# Designing a minibinder for a Crp/Fnr family regulator

The site on this Crp/Fnr family transcriptional regulator from Yersinia ruckeri poses a mixed chemical problem. A binder must satisfy the backbone hydrogen bonds of an exposed strand, cover the hydrophobic side chains beside it, and accommodate a polar, partly charged rim.

Target sequence: MFHEGERLNDCLLLEKGSIDTLRYTPRGNEKIFKQFQRGEFIAIAAAFMDHNRHPMNIRATSNGHALLISVQELRQLCQQHTNLCISILKYVCQQLHETVNQVDLLLSGAAAERLAAYLLTLKETQHSNMLDLPLNRIQLATSLGMRNETLSRLMSEWKKKKYIQYRANWLELLDIPQLRAIACHLMRIF

Starting binder, 64 residues: QEYFYVLLRISDNMWALFWGSNPEDYPNFSPEEREEAYEFLARIFSNFLDEEELEEFERAFRRR

This is the structural model for those sequences.
Amino acid sequence: MFHEGERLNDCLLLEKGSIDTLRYTPRGNEKIFKQFQRGEFIAIAAAFMDHNRHPMNIRATSNGHALLISVQELRQLCQQHTNLCISILKYVCQQLHETVNQVDLLLSGAAAERLAAYLLTLKETQHSNMLDLPLNRIQLATSLGMRNETLSRLMSEWKKKKYIQYRANWLELLDIPQLRAIACHLMRIF
Amino acid sequence: QEYFYVLLRISDNMWALFWGSNPEDYPNFSPEEREEAYEFLARIFSNFLDEEELEEFERAFRRR
Repeated sequence: MFHEGERLNDCLLLEKGSIDTLRYTPRGNEKIFKQFQRGEFIAIAAAFMDHNRHPMNIRATSNGHALLISVQELRQLCQQHTNLCISILKYVCQQLHETVNQVDLLLSGAAAERLAAYLLTLKETQHSNMLDLPLNRIQLATSLGMRNETLSRLMSEWKKKKYIQYRANWLELLDIPQLRAIACHLMRIF
Repeated sequence: QEYFYVLLRISDNMWALFWGSNPEDYPNFSPEEREEAYEFLARIFSNFLDEEELEEFERAFRRR
């Protein structure tokens, strides 16, 4: 879709389908940074950087469409309307905060703590104990800094203990207090 | 997975990018579809803008 280093003229508002942002390692392996859903902006932070270039590859992962919003026009509107500028700043700062929390998660805690914290974060984002998992098992294990075997063992153990229930691409939280206890010092409200 | 990409102009300041694995899945871009795109954009930005700001925002993207 768009390649790292390509000139950035537009940010994207995803209306249908799914999109990844990623980079390739020197060996050609993928490093996926974020997966985007309907109603999310892609490249909006980059739209306010001085170099005007895509910092990452943008790739479609399903059929879909997006609106391309002119960076030049968006910048002009922000210069004319302080409330818009502050609103976009708040959005970008919220994205930064989530990234800092992800880094903190990856640098601390055992695999079980990281998985519990991740699931409780999804609960807050999706406002439900029935979670739609945005990542497959391989992607989830990678994002939480654990091997696939470790993730599978934890999920199987927690299903047996009735902390969770799951199928294919959904997961239900059954014992919230126990999951909070496992995640104890990794959860952040802000 | 390879996708076919279609870029459709909505205005001078806004385009729609469509992609799919089957060329027959590409939408016909009708006046109604253009209006739906503006309504979607406006709904998303209404979370950030008051009514006056939203009107100016829509003017910037709709006409051109």

The binder pairs its second strand with target G64, A66 and L68, while its two helices cover the neighbouring surface. All structures and outcomes here are computed predictions, untested by experiment. Each candidate is built from the current lead, initially the starting design, and compared with it.

## 1. A60R

Binder A60, in the second helix, rests against target L77. Replacing it with arginine leaves predicted binding essentially unchanged, and the replacement is not kept.

Arginine retains that contact, forms a salt bridge with target E73 and hydrogen-bonds to Q76 and Q80. However, binder E53 loses its packing against target N83, and binder E56 its hydrogen bond to target H81, which may cancel the gains.

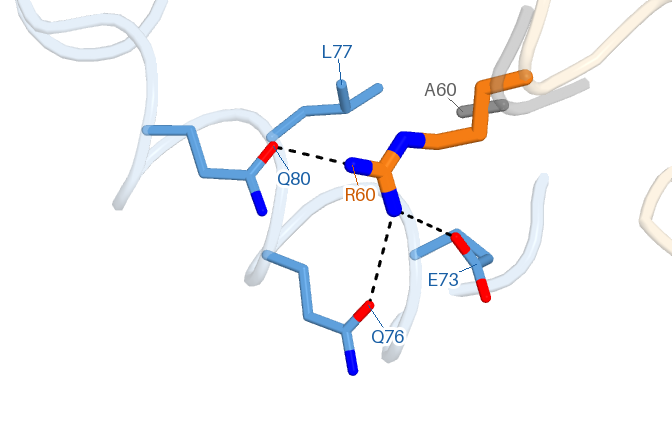
Binder A60R near target E73, Q76, L77 and Q80, with the old side chain gray, the new one orange and target residues blue. The close-ups each come from a single predicted structure, whose polar contacts are dashed; the description keeps to bonds found in a majority of the models.

## 2. W19M, S21D and F45M

Binder W19, in the second strand, contacts a broad patch including target M1, L14, I19 and A60. The backbone of loop residue S21 bonds to target N63, and F45 in the first helix meets target F41 and L84. Together, the replacements are predicted to improve binding greatly, and this candidate becomes the current lead.

M19 covers a smaller patch (target I19, A60, G64 and H65) and preserves the backbone bond to G64. D21 adds packing against target N63, while M45 only grazes the former partners of F45. Binder Y5 gains a hydrogen bond to the backbone of target A60, although some contacts elsewhere disappear. Flexible methionine may let the strand and loop settle better, but this comparison cannot apportion the credit.

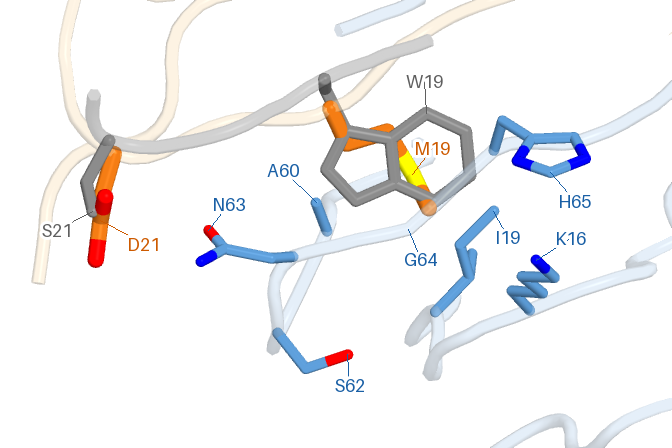
Binder W19M and S21D among target I19, A60, N63, G64 and H65.

## 3. F61K

Binder F61, in the second helix, lies against target E73. The lysine candidate outperforms the current lead in silico and takes its place.

K61 forms a salt bridge with E73. A positive charge probably suits this acidic neighbour better than an aromatic ring does.

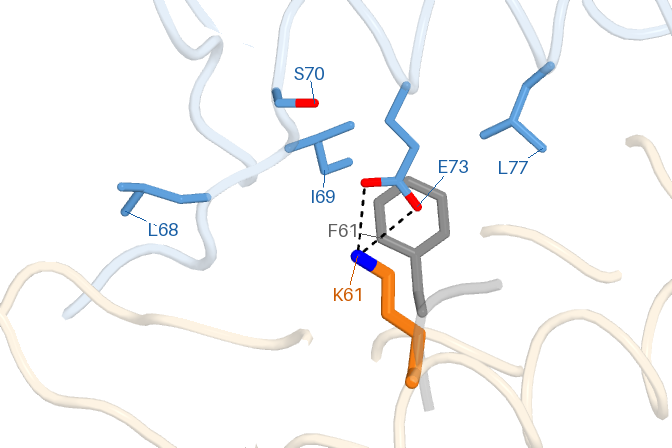
Binder F61K beside target I69, E73 and L77.

## 4. L41T

Binder L41, in the first helix, only brushes target L13 and L67. Threonine here is predicted to destabilize the complex severely and is discarded.

The binder can no longer be placed reliably. Threonine is smaller, more polar and less suited to helices, so it may weaken the binder's own core.

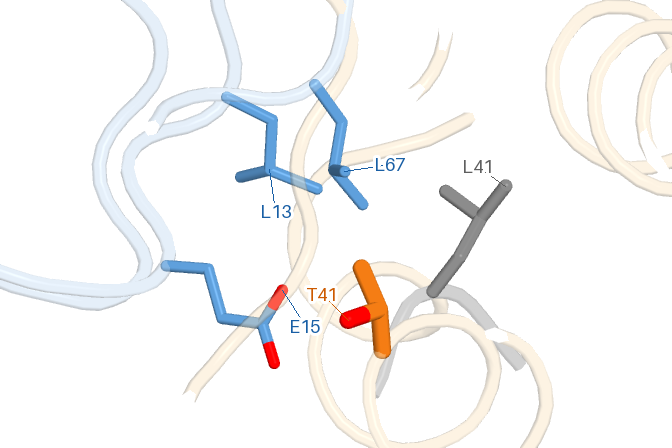
Binder L41T overlaid on the earlier pose, near target L13, E15 and L67.

## 5. M19T

Binder M19 fits against target I19, A60, G64 and H65. With threonine, the candidate underperforms badly in silico, so methionine stays.

No dependable binding geometry emerges. Although threonine suits strands, it may be too short and polar to fill this patch.

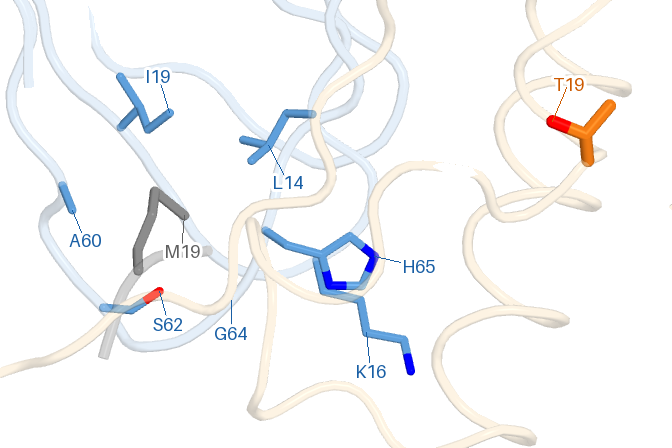
Binder M19T overlaid on the earlier pose, near target I19, A60, G64 and H65.

## 6. A37F

Binder A37, in the first helix, makes marginal contact with target E15 and L67. Phenylalanine is predicted to impair binding and is not adopted.

The ring reaches target H65 and L67, and binder L41 also gains contact with L67, but binder F29 loses its contact with H65. The added bulk may displace a ring that was already well placed.

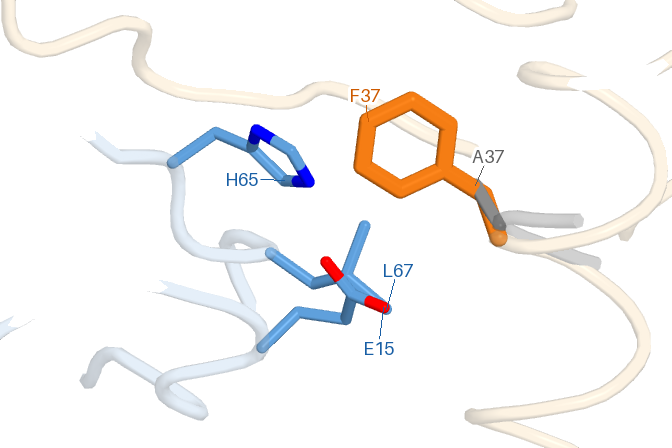
Binder A37F with target E15, H65 and L67.

## 7. I44V

Binder I44, in the first helix, sits against target L13 and F41. The valine candidate performs about equally in silico, and the current lead keeps isoleucine.

Valine reaches the same partners, suggesting that a slightly smaller branched hydrophobic residue suffices.

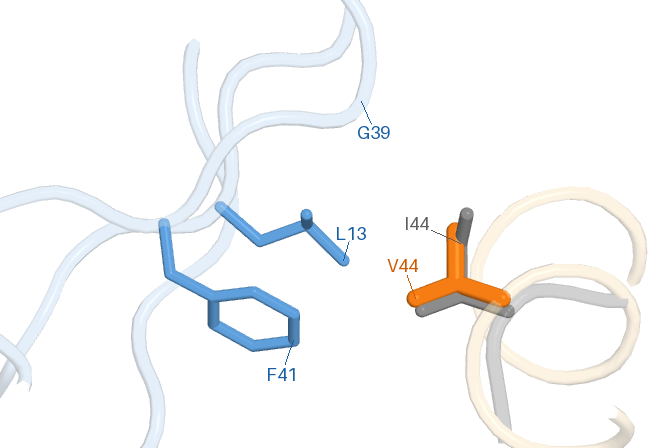
Binder I44V with target L13, G39 and F41.

## 8. M19H

Histidine replaces binder M19, which lies between target I19, A60 and the paired strand. A large predicted destabilization of the complex follows, and the current lead stands.

The binder's placement is uncertain. A rigid, polar ring may fit poorly where a flexible, nonpolar chain can adapt.

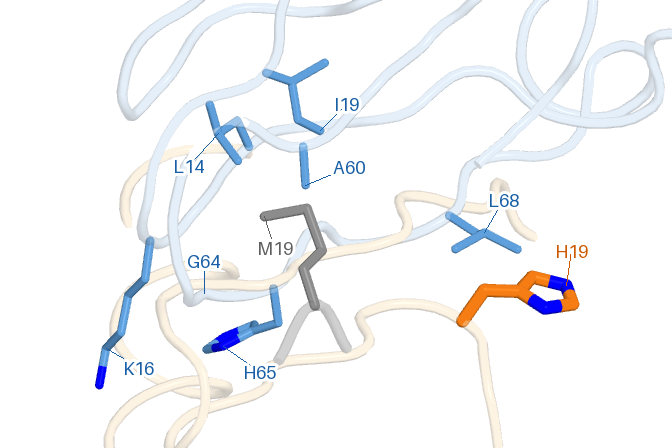
Binder M19H overlaid on the earlier pose, near target I19, A60, G64 and H65.

## 9. I10M

Binder I10, in the first strand, has only glancing contact with target L67. Methionine is predicted to impair binding sharply and is dropped.

No reliable arrangement is found, and the interface contacts do not explain why. Branched isoleucine may help maintain the binder's own sheet.

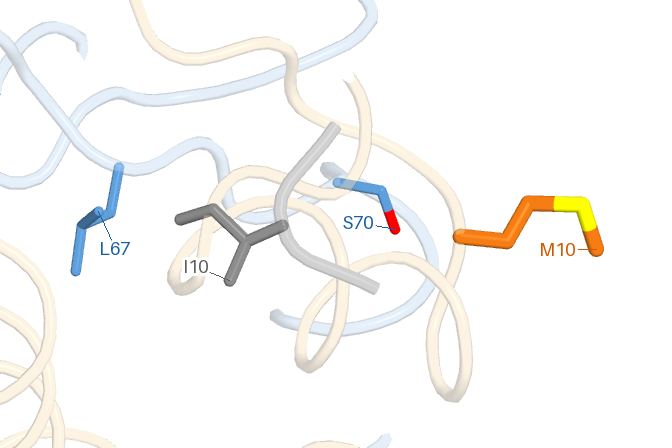
Binder I10M overlaid on the earlier pose, near target L67 and S70.

## 10. D21E

In the current lead, binder D21 nestles against target N63 and hydrogen-bonds to it through both backbone and side chain. Glutamate underperforms by a wide margin in silico, so aspartate remains.

The modelled complex is poorly defined. Because charge is conserved, the extra side-chain length is the likely difficulty.

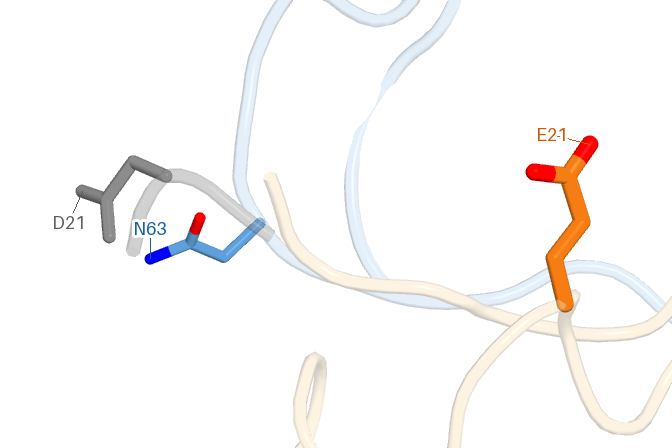
Binder D21E overlaid on the earlier pose, beside target N63.

## 11. D21A

Alanine replaces binder D21, the loop partner of target N63. This is predicted to destabilize the complex greatly and is not carried forward.

The candidate has no trustworthy docked position. A methyl group cannot hydrogen-bond, which may leave the loop unanchored.

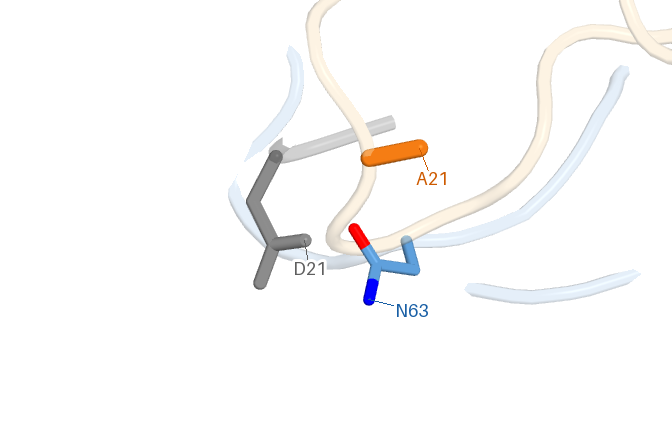
Binder D21A overlaid on the earlier pose, beside target N63.

## 12. E36K

Binder E36, in the first helix, lies near the similarly charged target E15. Reversing its charge is predicted to impair binding severely, and glutamate is retained.

Lysine scarcely reaches E15 and forms no salt bridge, while binder F40 loses contact with target G39. These small changes do not fully explain the result; repulsion from nearby target K16 is one possibility.

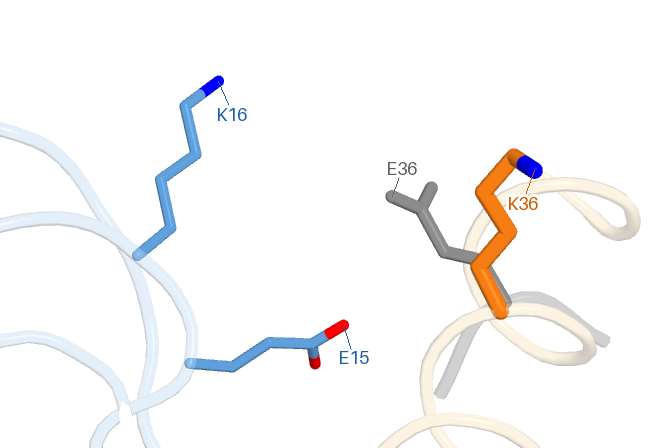
Binder E36K with target E15 and K16.

## 13. M19R

Arginine takes the place of binder M19 beside target I19 and A60. In silico, the candidate heavily underperforms the current lead and is set aside.

Its contacts cannot be assigned with confidence. Arginine has length and flexibility, but burying its charge against nonpolar residues is probably costly.

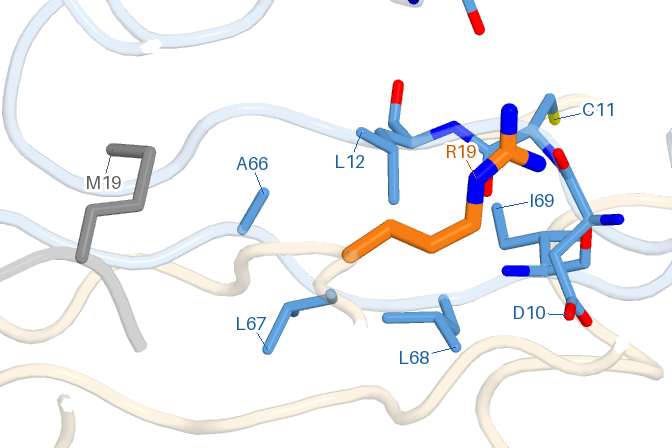
Binder M19R overlaid on the earlier pose, with target residues including L12, I42, A66 and L68.

## 14. D21S

Binder D21, bonded to target N63, reverts to the original serine. The reversion is predicted to destabilize the complex markedly, so aspartate stays.

Serine still hydrogen-bonds to N63, but the backbone bond and close packing are lost. By isolating this position, the candidate suggests that aspartate contributed to the gain in candidate 2, perhaps by shaping the loop.

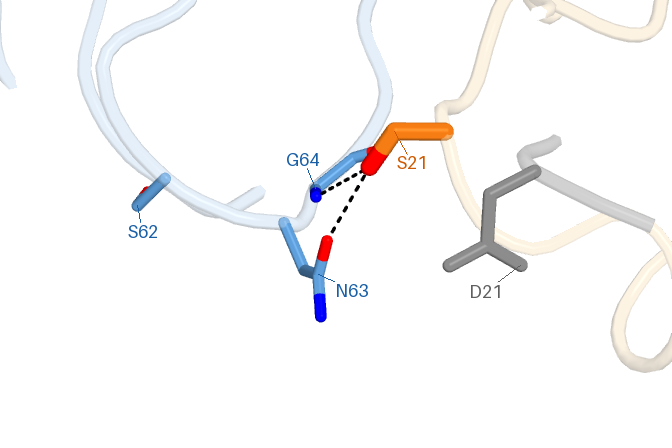
Binder D21S near target S62, N63 and G64, with the old binder overlaid on the new pose.

## 15. W15R, A37T and A60R

Binder W15, in the second strand, pairs its backbone with target L68 and leans against that residue. Binder A37 skims target E15 and L67, while binder A60 now has no consistent partner. The combination is predicted to impair binding greatly and is rejected.

No clear binding mode results. Exchanging tryptophan for a charged residue beside a leucine is a plausible cause, but the three effects cannot be separated.

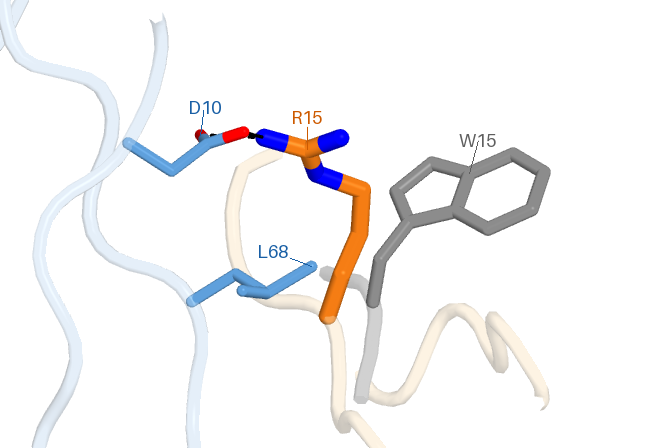
Binder W15R with target D10 and L68.

## What this target wants from a binder

The best design is candidate 3, which carries W19M, S21D, F45M and F61K. It far outperforms the starting design in silico, and its interface is confidently predicted.

Final sequence: QEYFYVLLRISDNMWALFMGDNPEDYPNFSPEEREEAYEFLARIMSNFLDEEELEEFERAKRRR

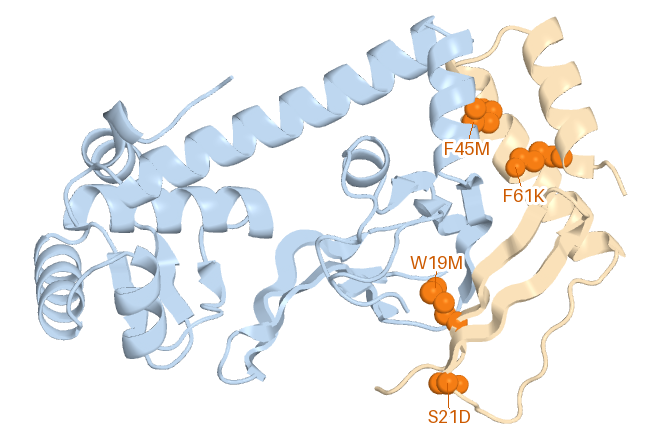
The final complex, with the target pale blue, the binder pale orange and side chains that differ from the start as orange spheres.

The predictions favor a strand that pairs binder positions 15, 17 and 19 with target L68, A66 and G64. Beside it, hydrophobic binder residues F40, I44, F48 and F57 cover target L13, F41, L84 and L77. Of these four, only position 44 is varied, and it accepts valine.

On the binder, the favored side chains are flexible, nonpolar methionine at 19, short, acidic aspartate at 21 against target N63, and positively charged lysine at 61 opposite target E73.

The predictions disfavor polar or charged residues at binder position 19, lengthening or removing the acid at 21, a bulky ring at 37 and charge reversal at 36. They also favor keeping binder I10 and L41, which have little contact with the target but may support the fold that presents the interface.